# A nanobody interface with an HNH motif protein

## The starting complex

The starting design is a nanobody modelled against an HNH endonuclease signature motif containing protein from Escherichia coli. Every structure and effect on binding described here is a computed estimate, presumably reasonable but never measured.

Target sequence: MKKRIREAFEYQNGQLIWKYRPASHFKSPHAWKSTNSRMAGKPAGKVKADGYVTICLDGKNQYVHRLVWEYHFGDIPAGMEIDHINHNRADNRIENLRLVTRAENAKNLAQRSPTKRNGGQLERIKKALAGTNHR

Starting nanobody: EVQLVESGGGLVQAGGSLRLFCAASGFTVSDNLMAWLRQAPGKRREWVALILPSGSTYYADSVKDRFTISRDNAKNTVSLQMNSLKPEDTAIYFCARLGSSYRILWGQGTQVTVSS

Numbering runs sequentially along each chain, without an antibody scheme, and every change is in the binder.

The binder's Leu33, Ala35, Leu37, Trp47 and CDR3 loop gather around a helix near the target's C terminus, chiefly at Ile125 and Leu129. CDR2 reaches a second patch, at target Tyr71, His72 and Phe73, while binder Asp31 forms a salt bridge with target Lys2.

## The CDR2 face

Carrying Leu50Phe, the binder is predicted to attach more firmly. The leucine only grazes target Ile125, Lys126 and Leu129, whereas the phenylalanine rests against all three, so the ring probably fills spare room beside the helix. Binder Leu98 also gains target Leu129, although Leu52 loses target Leu122. This candidate becomes the running best.

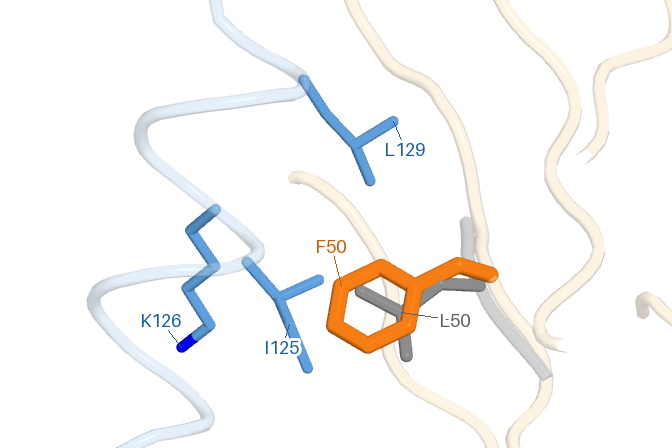
Leu50Phe beside target Ile125, Lys126 and Leu129, with the old side chain in gray, the new in orange and target residues in blue. The close-ups each come from a single predicted structure, whose polar contacts are dashed; the text goes by what most predictions agree on, which may be fewer bonds.

Ser54Thr is likely a large setback. The serine lies against target Tyr71 and His72 and makes two hydrogen bonds to His72, one between backbones. Threonine keeps the hydroxyl, yet the model cannot place this candidate reliably, suggesting that the extra methyl does not fit.

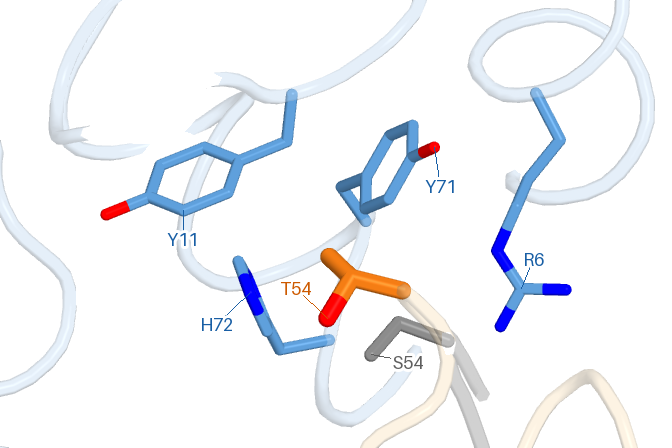
Ser54Thr with target Arg6, Tyr11, Tyr71 and His72.

The Tyr58His variant's predicted affinity is lower than that of the running best. Both rings touch target Leu122, but the smaller, more polar histidine may cover it less well. Binder Pro53 also loses target Phe73, and binder Trp106 loses target His134.

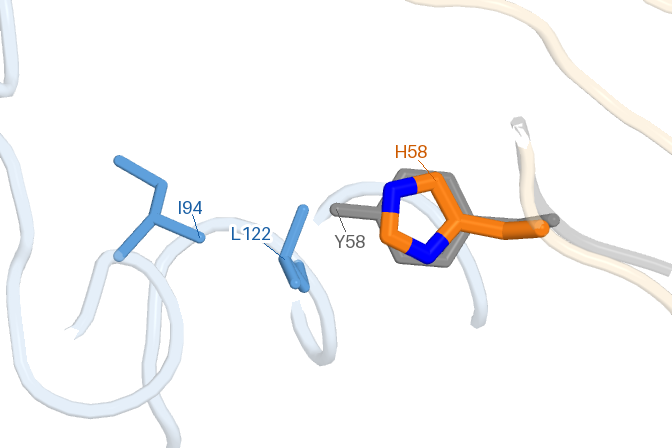
Tyr58His with target Ile94 and Leu122.

Carrying Ser54Val, the binder is probably much weaker than the running best, and no dependable pose emerges. Valine lacks the serine's hydroxyl, but since threonine fares badly too, the likelier cause is their shared branching near the backbone, crowding the approach to target His72.

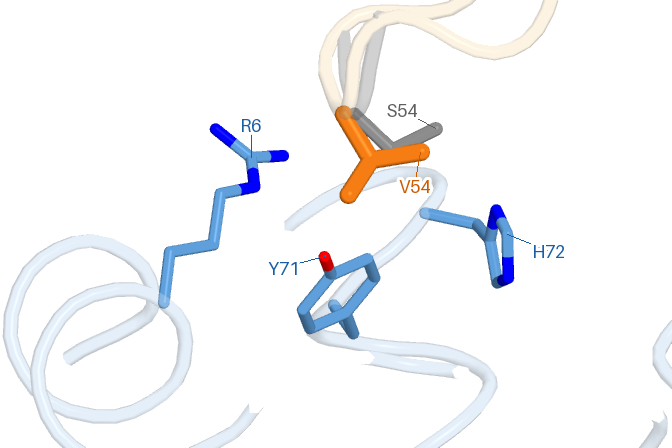
Ser54Val laid onto the earlier pose, with target Arg6, Tyr71 and His72.

## CDR3 together with CDR2

Consider Leu98Phe, which is expected to worsen binding sharply. The leucine sits against target Ile125 and Leu129, and with phenylalanine the placement becomes uncertain. This site may be too confined for a rigid ring.

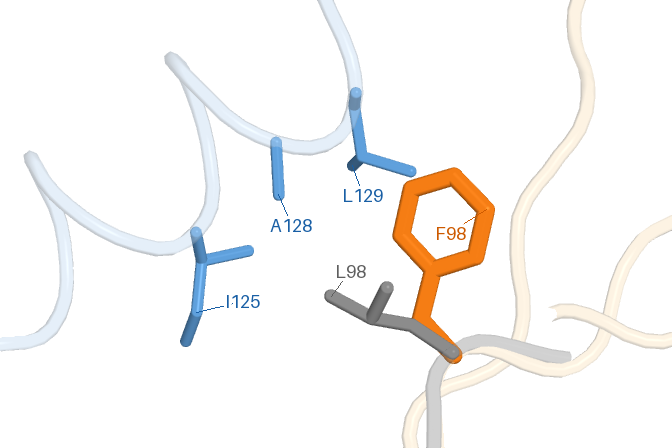
Leu98Phe laid onto the earlier pose, with target Ile125, Ala128 and Leu129.

Carrying Leu52Tyr + Pro53Thr + Ser54Asp + Leu98Phe, the binder is predicted to attach far less firmly, with no settled pose. The CDR2 changes replace residues that meet target His72 and Phe73, but Leu98Phe is damaging alone, so their own effects cannot be read.

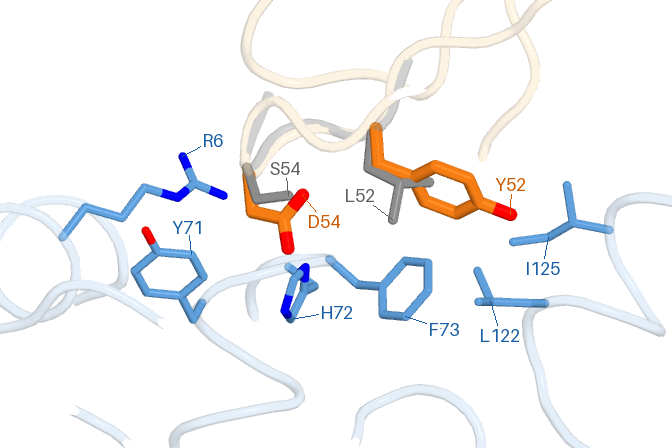
Leu52Tyr and Ser54Asp laid onto the earlier pose, with target Arg6, Tyr71, His72, Phe73, Leu122 and Ile125.

Ser56His + Leu98Gln + Tyr102Glu + Ile104Ser is likely a severe setback, and again yields no trustworthy complex. Binder Ser56 and Ile104 make only glancing contact, while Tyr102 hydrogen bonds to target Gln121 and touches Ala128. Making three CDR3 side chains more polar plausibly suits the hydrophobic helix face poorly, though no single change is isolated.

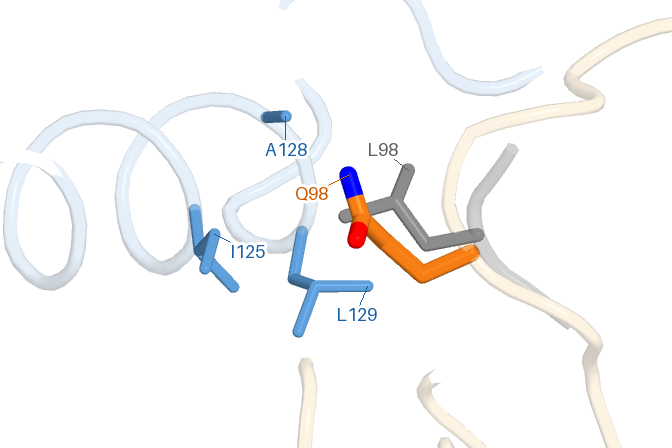
Leu98Gln laid onto the earlier pose, with target Ile125, Ala128 and Leu129.

The Leu52Ile + Pro53Ile + Leu98Ile + Tyr102Asp variant's computed affinity is far below that of the running best, and its position is unresolved. Replacing the proline, whose backbone hydrogen bonds to target Arg6, may reshape CDR2, and aspartate puts a charge near the helix face. Any of the four could contribute.

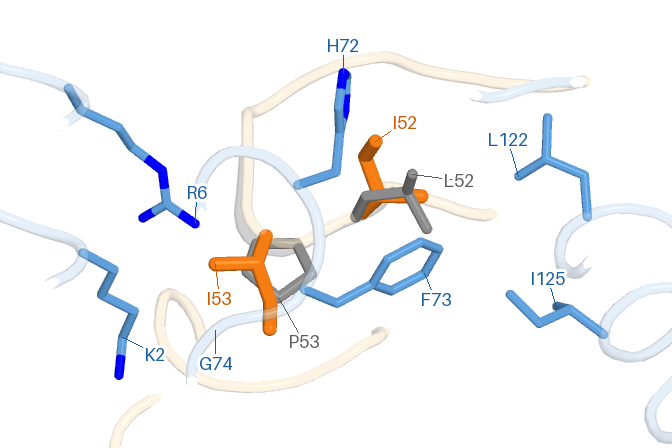
Leu52Ile and Pro53Ile laid onto the earlier pose, with target residues including Arg6, His72, Phe73 and Leu122.

## The CDR3 loop

Carrying Ile104Pro, the binder is probably stronger than the running best. Either residue merely brushes target Ala128 and Leu129. Binder Tyr102 gains packing against target Arg124, while binder Arg45 and Trp106 lose target His134. These contacts do not clearly explain the result, though proline may steady the loop. The change is carried forward.

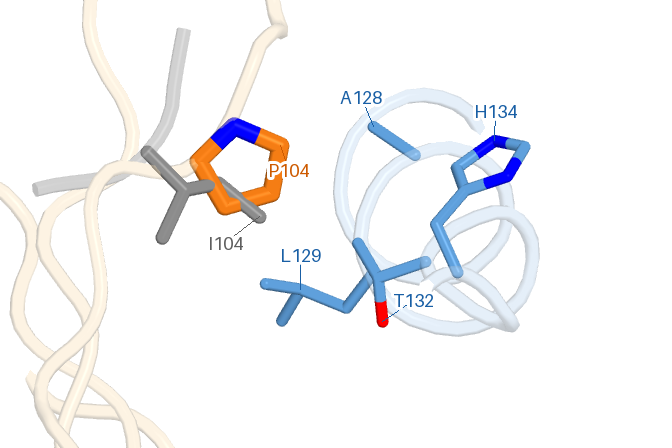
Ile104Pro with target Ala128, Leu129, Thr132 and His134.

Consider Leu33Val + Leu98Ile + Ser100Thr + Tyr102Leu, which is expected to improve binding. Val33 keeps target Ile125 and adds Phe73. Ile98 keeps target Ile125 and trades Ala128 for Leu129. Thr100 reaches target Leu99, where serine had no lasting contact. Leu102 gives up hydrogen bonds to target Gln121 and Arg124 but lies against Arg124 and Ile125.

Binder Leu52 also regains target Leu122, and Pro53 its hydrogen bond to target Arg6. Broader nonpolar contact may outweigh the lost polar bonds, but the credit belongs to the set. All four changes enter the running best.

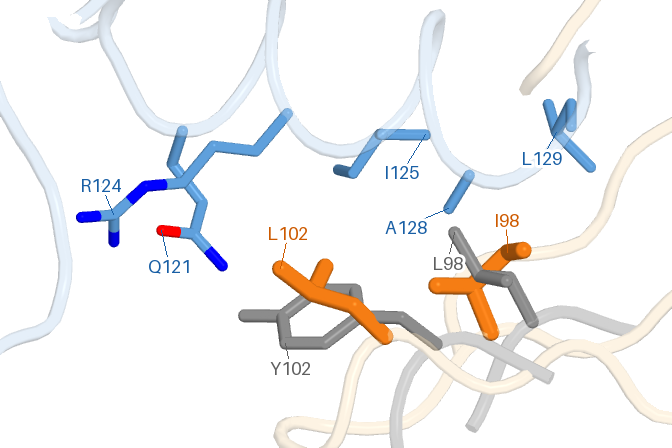
Tyr102Leu and Leu98Ile with target Gln121, Arg124, Ile125, Ala128 and Leu129.

Carrying Leu102Trp, the binder is predicted to attach with about equal firmness. The indole keeps target Ile125, leaves Arg124 and reaches Trp69, Phe73, Leu99 and Gln121, while binder Thr100 loses target Leu99. The new contacts seem to offset those lost, and leucine stays.

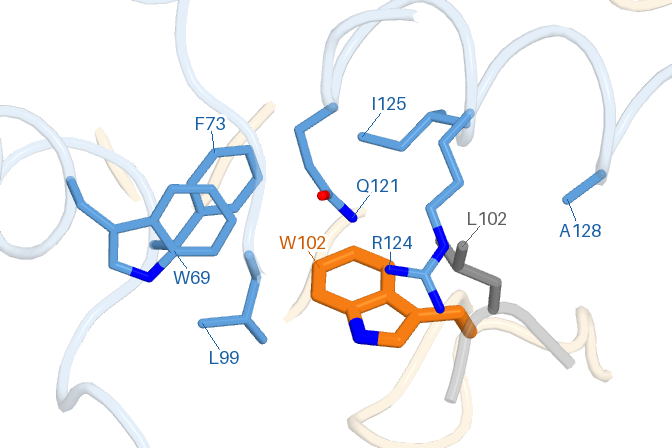
Leu102Trp with target residues including Trp69, Phe73, Leu99, Gln121 and Ile125.

## Around the C-terminal helix

Phe50Tyr is likely a major setback. Phenylalanine nestles against target Leu122, Ile125 and Lys126, but with tyrosine the binder shifts and this residue meets target Leu99 instead. The original site presumably has no room or partner for a hydroxyl.

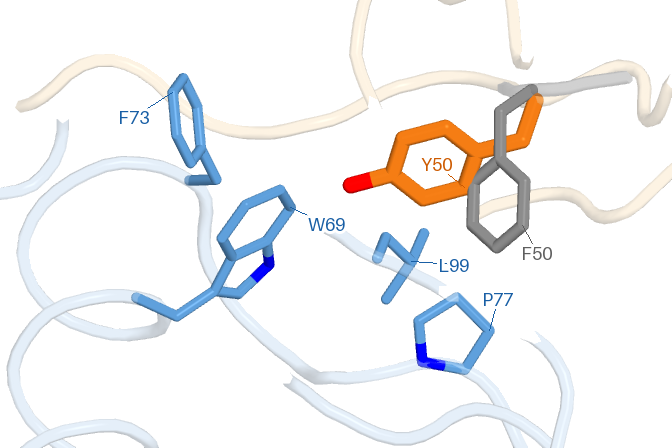
Phe50Tyr, with the old binder laid onto the new pose, beside target Trp69, Phe73, Pro77 and Leu99.

The Val33Leu + Phe50Leu + Thr100Ser + Leu102Tyr variant's modelled affinity is much lower than that of the running best, with no reliable pose. All four changes restore starting residues, removing the ring at 50 and the threonine that meets target Leu99. The retained Ile98 and Pro104 thus appear insufficient without these neighbours.

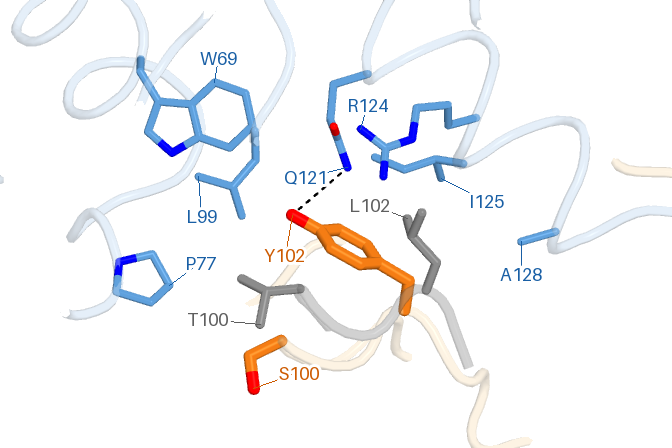
Leu102Tyr and Thr100Ser with target residues including Leu99, Gln121, Arg124 and Ile125.

Carrying Phe50Tyr + Pro53Leu + Thr100Leu + Leu102Glu, the binder is probably far weaker than the running best, and cannot be placed with confidence. The replaced residues touch the helix and target His72, Phe73 and Leu99. Phe50Tyr alone could account for the loss, leaving the other changes unjudged.

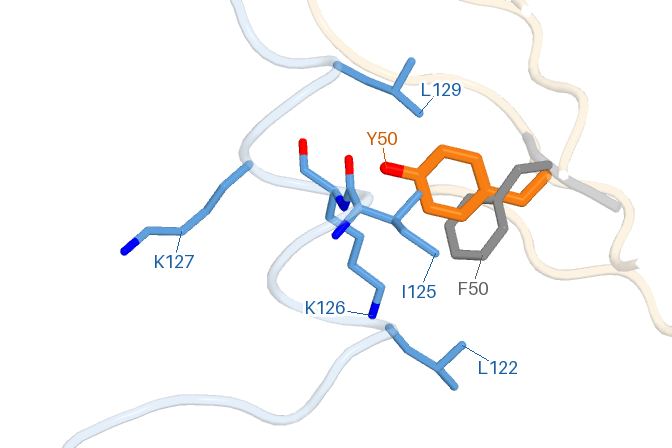
Phe50Tyr laid onto the earlier pose, with target Leu122, Ile125, Lys126, Lys127 and Leu129.

Consider Ile98Val, which is expected to leave binding much as it is. Valine still reaches target Ile125 and Leu129, so the missing carbon seems dispensable. Binder Pro104 gains target Leu129, while Asp31 loses its salt bridge to target Lys2. Isoleucine is retained.

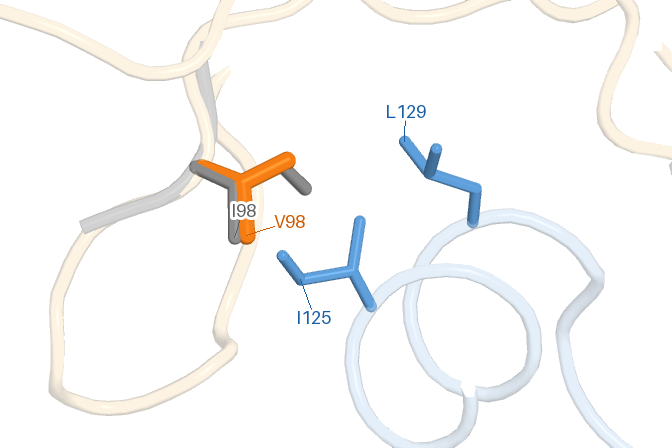
Ile98Val with target Ile125 and Leu129.

Carrying Ala35Thr, the binder is predicted to attach much less firmly. The alanine's methyl sits against target Leu129, and threonine leaves the pose in doubt. A larger, partly polar side chain probably cannot fit this close contact.

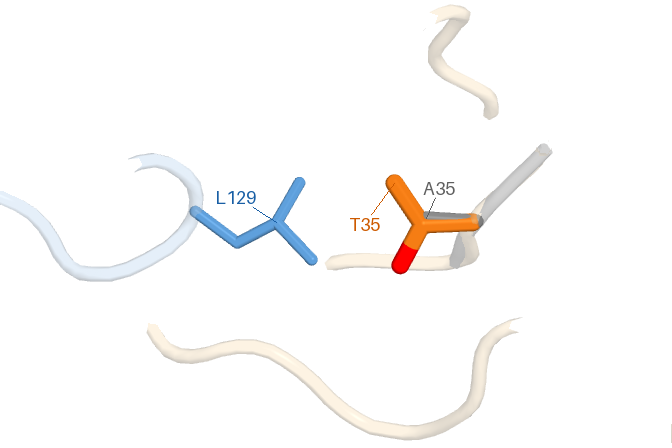
Ala35Thr laid onto the earlier pose, with target Leu129.

Pro104Phe is likely a large setback. Proline touches target Ala128, whereas phenylalanine also reaches Leu129 and Thr132, and binder Leu102 gains Ala128. However, binder Phe50 loses target Leu122, Pro53 its hydrogen bond to target Arg6, and Thr100 its contact with target Leu99. The bulky ring may gain local contact by unsettling the wider interface.

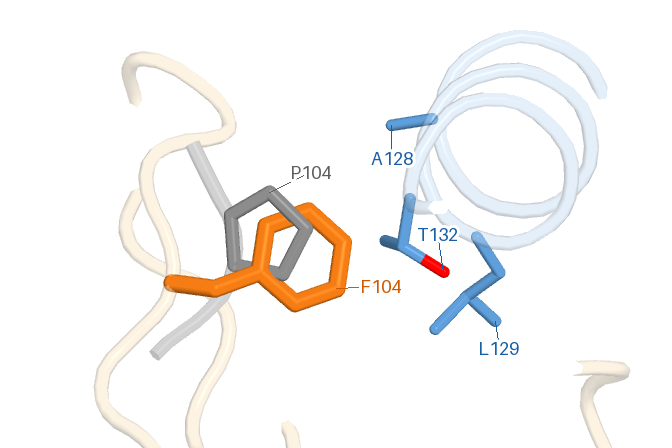
Pro104Phe with target Ala128, Leu129 and Thr132.

## The interface as a whole

The best design carries Leu33Val + Leu50Phe + Leu98Ile + Ser100Thr + Tyr102Leu + Ile104Pro. Its interface is modelled confidently, and it is predicted to bind far better than the start.

Final nanobody: EVQLVESGGGLVQAGGSLRLFCAASGFTVSDNVMAWLRQAPGKRREWVAFILPSGSTYYADSVKDRFTISRDNAKNTVSLQMNSLKPEDTAIYFCARIGTSLRPLWGQGTQVTVSS

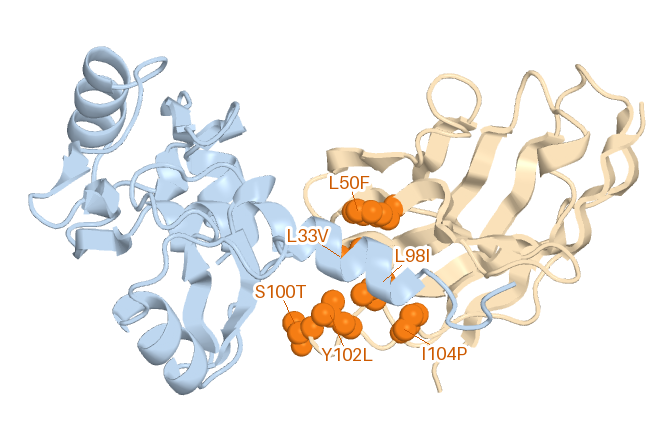
The final complex, with the target in pale blue, the binder in pale orange and side chains that differ from the start as orange spheres.

The predictions favor a closely fitted nonpolar surface around target Leu122, Ile125 and Leu129. On the binder, this means phenylalanine at 50, a small alanine at 35, isoleucine or valine at 98, and tyrosine rather than histidine at 58, supported by framework Leu37 and Trp47. Position 102 accepts leucine or tryptophan, and 104 does best with proline. Val33 and Thr100 extend the contact to target Phe73 and Leu99, though their benefit is seen only in combination. At target His72, the predictions favor an unbranched, hydrogen-bonding Ser54, with Leu52 and Pro53 beside it.

They argue against branching at 54, a hydroxyl on the ring at 50, threonine at 35 and phenylalanine at 98 or 104. Acidic residues at 102 appear only in poorly rated combinations and remain suspect. Added contacts seem worthwhile only when the binder keeps its fit to both the helix and the His72 patch.